Target, the E subunit of bacterial NADH dehydrogenase I: MAEPLFTPEEQKKFDAGISEILSHYPPDRKSAGMLPALRLLQDLKGWCPPEGIRLVAKNLEVTPERAYEVASFYVMYHLKKPGKYTIDVCTNLSCSLRGAEKMLAYLENKLGLKAGEANETFTLRETECLASCGTAPCLQVNEDHHENLTKARVDELLAKLT

Starting design, a 75-residue minibinder: GELSYEEKGKVHKKIMKDLRPIIKKIKGMSPKEREKYLKENAKPKIYKTFKKYGLSERQIETYFEPMVDHLVYHV

In silico complex, binder last:
Amino acid sequence: MAEPLFTPEEQKKFDAGISEILSHYPPDRKSAGMLPALRLLQDLKGWCPPEGIRLVAKNLEVTPERAYEVASFYVMYHLKKPGKYTIDVCTNLSCSLRGAEKMLAYLENKLGLKAGEANETFTLRETECLASCGTAPCLQVNEDHHENLTKARVDELLAKLT
Amino acid sequence: GELSYEEKGKVHKKIMKDLRPIIKKIKGMSPKEREKYLKENAKPKIYKTFKKYGLSERQIETYFEPMVDHLVYHV
């Protein structure tokens, strides 16, 4: 038997998060919560394990194949467990209007990486942030979410990750 | 077709550019009005972009629905 997907605390956070996500949609449109539900899964686990994608699909009343297709298309969902610090910069539509691309370019220059690349310490990726668009520019370092970023805050954050 | 990571990034940026004026228009609309407007005005642009990259209609529908749902309920 594989290890449980969630610890008891993670399971409580997932259930509460799913309830919160679904509260924003009509009861007959649970599938509309797909992107934030996959993000919730990833925030808790650091990636989207197959067992987690199946659980998301069950809660949204869609097929696991549908949930997997969505997760595999959007670059913000990680289908392999990251082994080092993963920096996900939100570049969705709302975040783009608030300068997310400029922040990504700053990080690319600072780290010496293009989005989608990694070095020994960092993996840099673009992500779609559907739950926190009002606080852009934002990014996630592994499980930690950082909002209202400036270059100075990014510098401070990166100094802690060496 | 599947898109590479770099191609997914390029497609995303193109779609965001095309949708920016549409997003501004829908902010004052109800969810029902947003759904209609997006279907009529965003879907053709997104389909055109995805077809340029060789995606099938099934793949396009799979990717378009979550994007529309986000815009209908969260913008």

The site centers on target F73, Y74 and V75, with hydrophobic L35 and V70 nearby. Around them lie target Y25 and the charged R29, R66, E69, E126 and E128. The binder meets this surface mainly through helices 1 and 3. All complexes here are computer models, and every outcome is a prediction drawn from them, not a measurement.

## Round 1

What does G9V do at a binder helix 1 position with no lasting target contact?

Result: The variant roughly ties with the start in silico and is not kept. The valine reaches target V75, apparently to little effect.

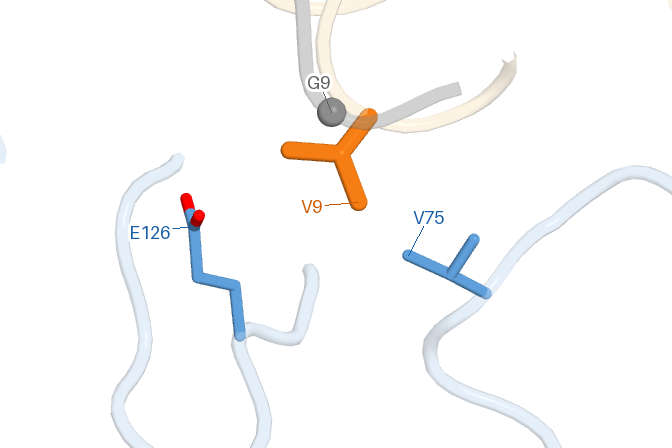
G9V near target V75 and E126, with the old side chain gray, the new one orange and target residues blue. Each close-up shows one of several predicted models, with close polar atoms joined by dashes; the discussion ignores those that don't recur across predictions.

## Round 2

What if G9V comes with Y63N, replacing a helix 3 tyrosine that rests on target F73 and hydrogen-bonds through its backbone to target Y74?

Result: G9V/Y63N outperforms the start in silico, and both replacements carry forward. N63 keeps the tyrosine's contacts, V9 meets target E126, and binder H12 settles against target F73 and Y74. Since G9V alone is neutral, Y63N probably matters, perhaps by making room for H12.

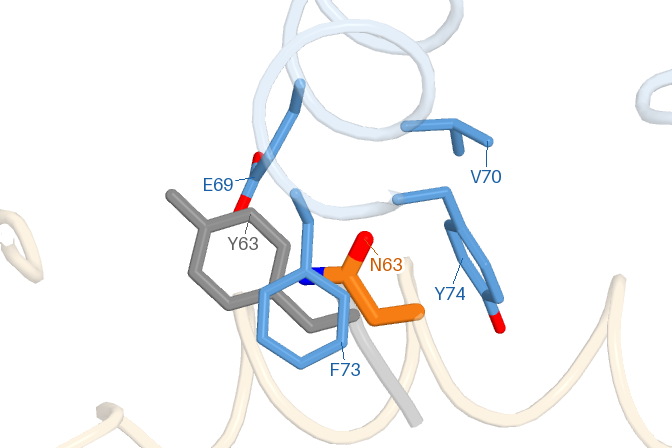
Y63N beside target E69, V70, F73 and Y74.

## Round 3

Binder loop residue L3 grazes target F73, and helix 1 residue M16 grazes target E128. How does L3V/M16I fare?

Result: It is far inferior by the score to the best design so far. The model cannot place it reliably, and such light original contacts do not explain why.

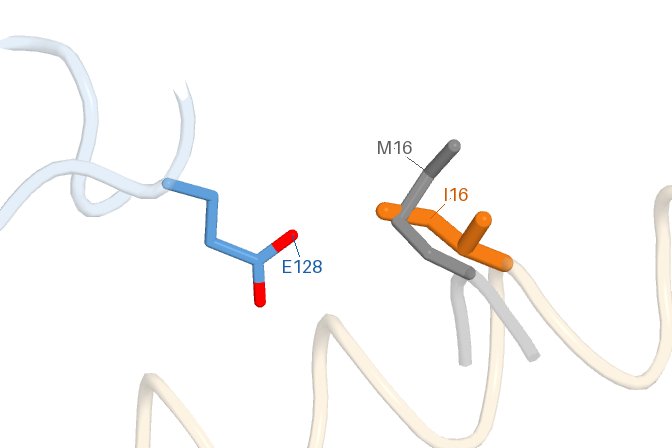
M16I with target E128.

## Round 4

K8 in binder helix 1 lies against target F73 and V75 and hydrogen-bonds to the target's S72 backbone. What follows from K8Q?

Result: The variant underperforms in silico and is dropped. Its binding geometry is uncertain, but a shorter, neutral side chain may struggle to span these contacts.

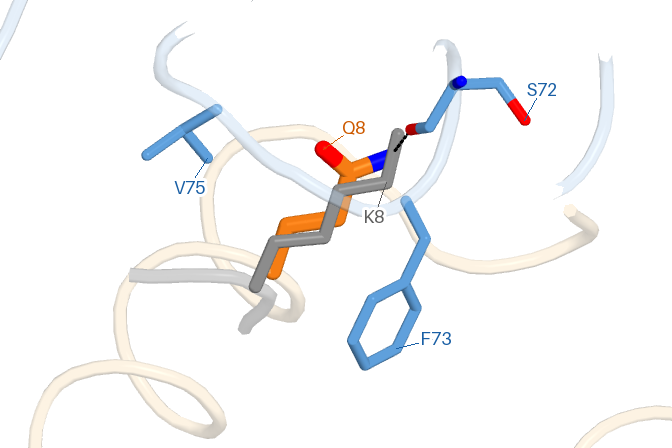
K8Q beside target S72, F73 and V75.

## Round 5

What happens with T62I, where the binder's helix 3 threonine touches target E69?

Result: T62I is superior by the score and joins the best design so far. Isoleucine contacts target R66 and E69, plausibly suiting the hydrocarbon stems of these charged side chains. Target E69 also trades its salt bridge with binder R58 for a hydrogen bond with binder N63.

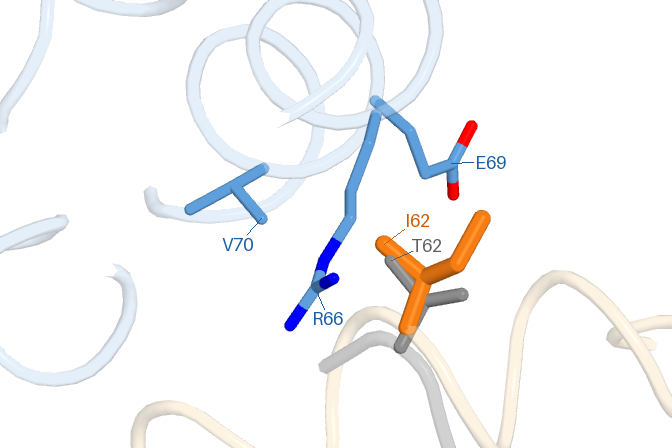
T62I with target R66, E69 and V70.

## Round 6

Binder D69, in helix 3, forms a salt bridge with target R29 and touches target A32. What does lengthening it through D69E do?

Result: The design underperforms by a wide margin in silico, so aspartate stays. Both contacts persist, and binder V9 and K13 gain others, but target E69 switches from binder N63 back to R58. The extra length may shift helix 3.

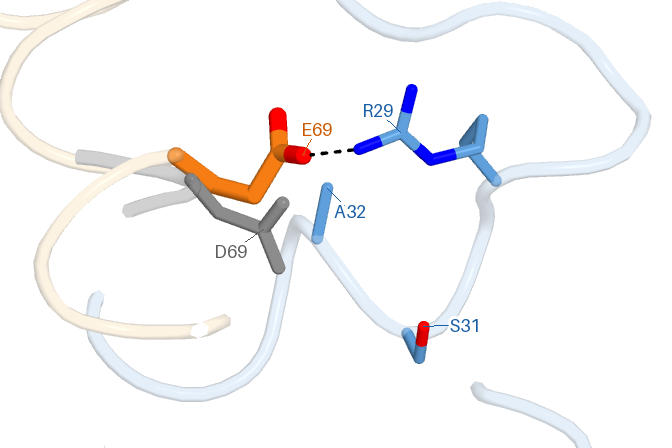
D69E near target R29, S31 and A32.

## Round 7

How about K8R/H74R, changing the binder lysine at target S72, F73 and V75, and the terminal loop histidine that hydrogen-bonds to target Y25?

Result: The pair is inferior by the score and is set aside. Binder R8 loses target V75, while binder R74 touches target Y25 and P36 without the hydrogen bond. Binder N63 also loses its bond to target E69. Either replacement could be responsible.

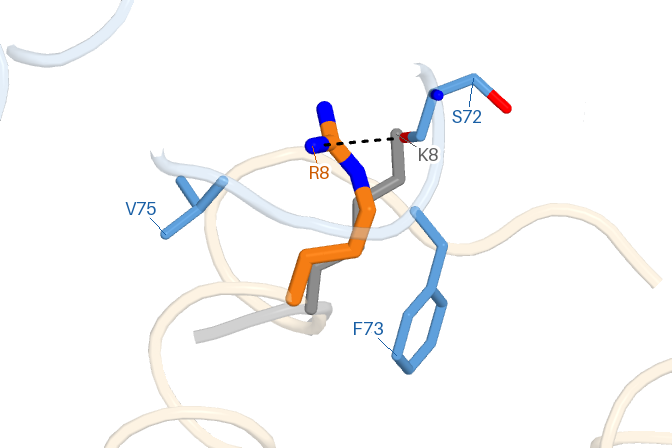
K8R beside target S72, F73 and V75.

## Round 8

Binder L3 brushes target F73 from its loop, while R20 in helix 1 has no regular partner on the target. What comes of L3Q/R20L?

Result: It heavily underperforms the best design so far in silico. No dependable complex emerges, leaving the cause unclear.

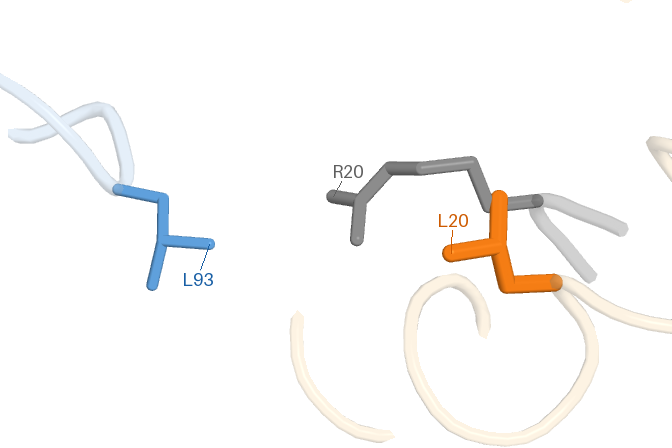
R20L near target L93, with the variant overlaid on the earlier design's pose.

## Round 9

N63 in binder helix 3 contacts target F73 and Y74 and hydrogen-bonds to target E69. What is the effect of N63F?

Result: Phenylalanine is far inferior by the score, and asparagine remains. The ring still meets both aromatics but cannot hydrogen-bond to target E69. Binder K8 and H12 leave target F73, and binder E35 loses its salt bridge to target R29, suggesting that bulk here displaces other contacts.

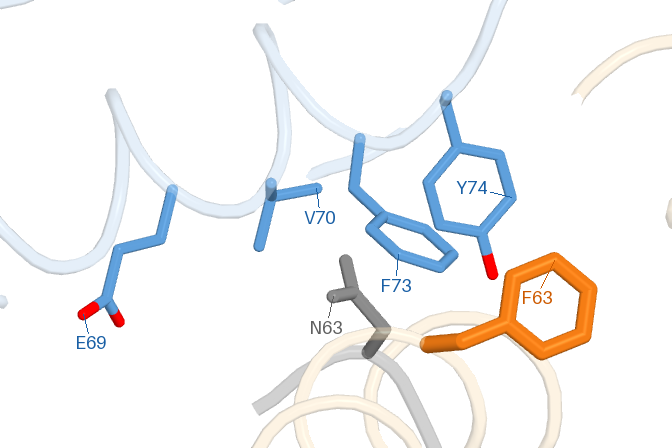
N63F among target E69, V70, F73 and Y74.

## Round 10

What does M67N do to a binder helix 3 position that leans on target Y74?

Result: It underperforms sharply in silico and is discarded. The binder has no reliable placement, possibly because a short, polar amide cannot cover the tyrosine ring as methionine does.

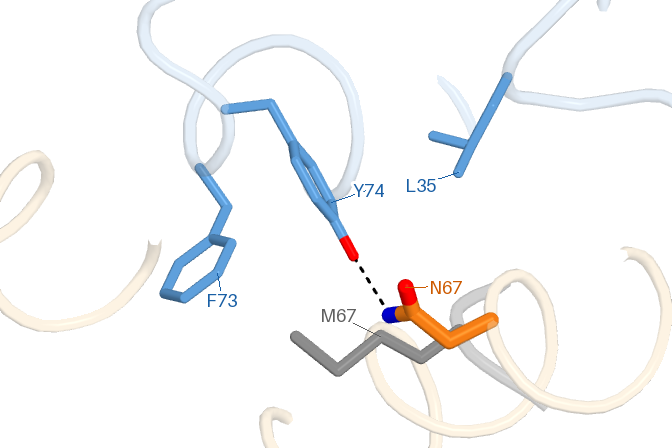
M67N with target L35, F73 and Y74.

## Round 11

K13 in binder helix 1 pairs with target E126 and hydrogen-bonds to the target's T91 backbone; F50 in helix 2 touches target F73. How does K13E/F50A compare?

Result: It is about level by the score, and the best design so far stands. E13 sits near the like-charged target E128, and A50 loses its contact. Binder F64 now reaches target F73, which may compensate.

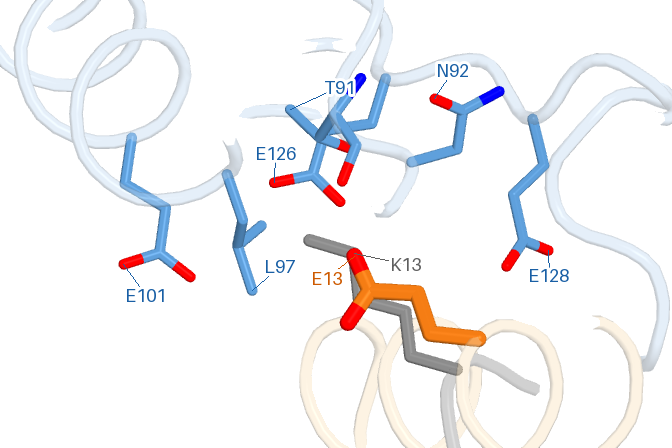
K13E with target T91, E126, E128 and neighboring residues.

## Round 12

Binder loop residue L55 touches target F73, and I62 in helix 3 lies along target R66 and E69. What happens with L55E/I62E?

Result: By the score it is much inferior, and it is not kept. Its placement is uncertain. Charge beside the target's F73 ring, repulsion from target E69, or both could be the cause.

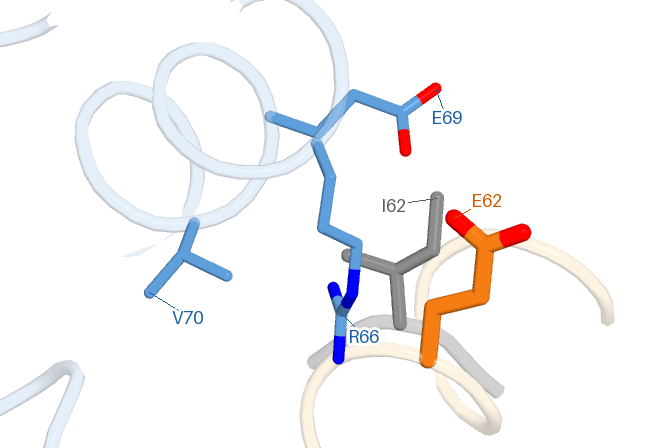
I62E beside target R66, E69 and V70.

## Round 13

In binder helix 3, N63 meets target E69, F73 and Y74, while E65 forms a salt bridge with target R66. What does N63H/E65Q bring?

Result: The variant greatly underperforms the best design so far in silico, with no trustworthy model of the complex. Histidine may crowd position 63, though this round does not separate the replacements.

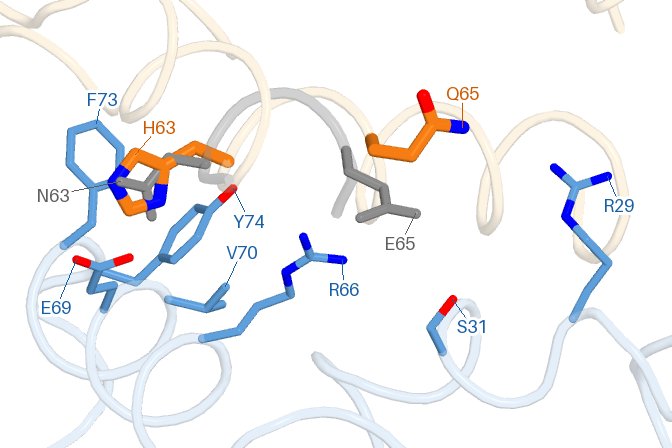
N63H/E65Q with target residues including R66, E69, F73 and Y74.

## Round 14

Binder P21, in helix 1, has no stable target contact. In helix 3, I62 touches target R66 and E69, N63 meets target E69, F73 and Y74, and M67 touches target Y74. How does P21E/I62T/N63Y/M67F do?

Result: It is far inferior by the score, and none of it carries forward. E21 remains unengaged, T62 contacts target E69, V70 and F73, Y63 lacks the bond to target E69, and F67 only skims target L35 and Y74. Binder H12 leaves both aromatics, consistent with crowding at 63, but no single replacement can be blamed.

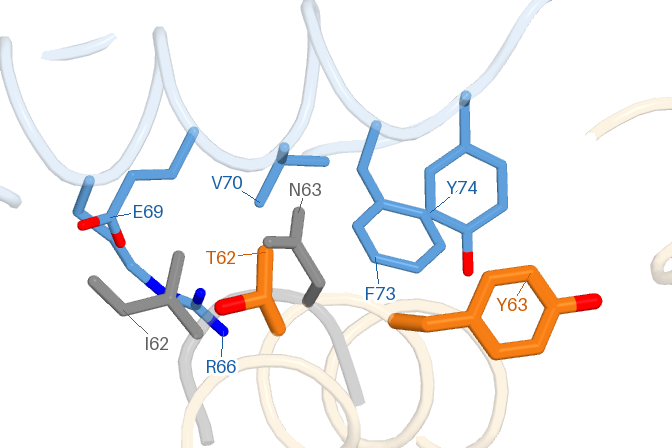
I62T/N63Y with target R66, E69, V70, F73 and Y74.

## Round 15

What about L55M, in the binder loop that borders target F73?

Result: Methionine outperforms leucine in silico and is retained. It keeps the F73 contact, and binder N63 now also packs against target E69. A flexible, unbranched chain may fit the ring more comfortably.

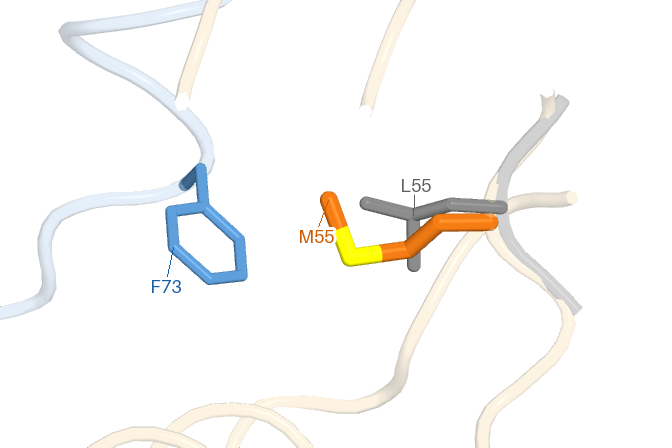
L55M next to target F73.

## Round 16

In binder helix 1, V11 touches target F73 and M16 grazes target E128. In helix 3, E65 pairs with target R66 and H70 has no consistent contact. What does V11I/M16E/E65Q/H70Q do?

Result: The combination is superior by the score, and all four replacements are kept. I11 stays on target F73, joined by binder L3, and Q70 reaches target L35. E16 is unengaged, Q65 gives up the salt bridge, and binder Y5 and V9 shed outlying contacts. Added packing may outweigh these losses, though individual contributions are unresolved.

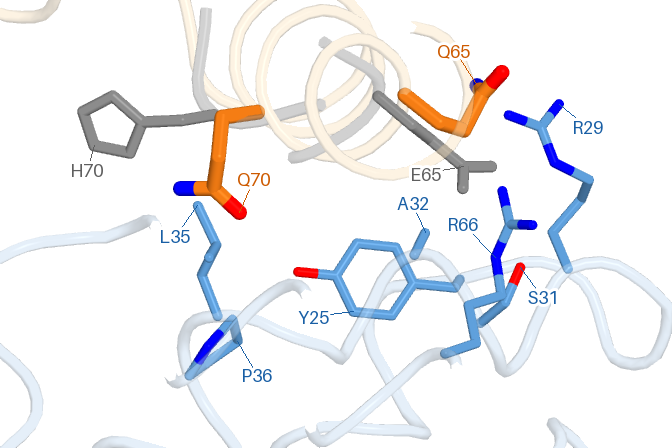
E65Q/H70Q with target residues including R29, L35 and R66.

## The final design

The best design overall carries G9V/V11I/M16E/L55M/T62I/Y63N/E65Q/H70Q: GELSYEEKVKIHKKIEKDLRPIIKKIKGMSPKEREKYLKENAKPKIYKTFKKYGMSERQIEINFQPMVDQLVYHV

It far outperforms the start in silico, and its interface is predicted with confidence.

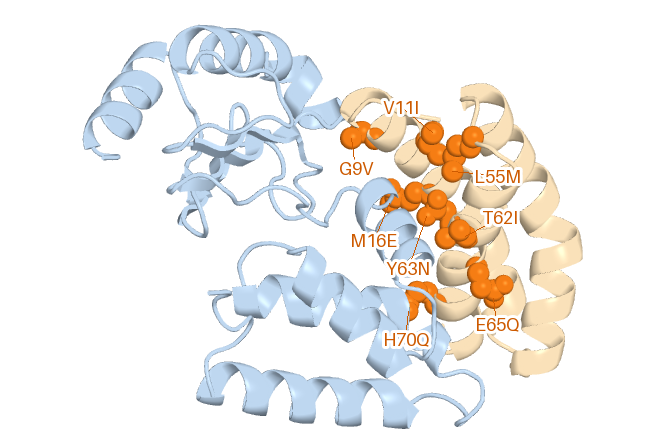
The final complex, with the target pale blue, the binder pale orange and side chains that differ from the start as orange spheres.

What does this target want from a binder?

The predictions favor a largely nonpolar enclosure for target F73, built from binder L3, I11, F50 and M55, with K8 and H12 adding hydrogen bonds to the target backbone. On helix 3, they favor isoleucine at 62 along target R66 and E69, a compact asparagine at 63 bonding to target E69, and nonpolar P66 and M67 against target Y74. At the edge, binder D69, E35 and Y73 engage target R29, binder E61 pairs with target R66, and binder H74 bonds to target Y25.

The predictions disfavor aromatic bulk at binder position 63, glutamine at 8, asparagine at 67, the longer glutamate at 69, and acids placed together at 55 and 62. Binder K13, F50 and the salt bridge from position 65 appear dispensable, at least in the combinations tried.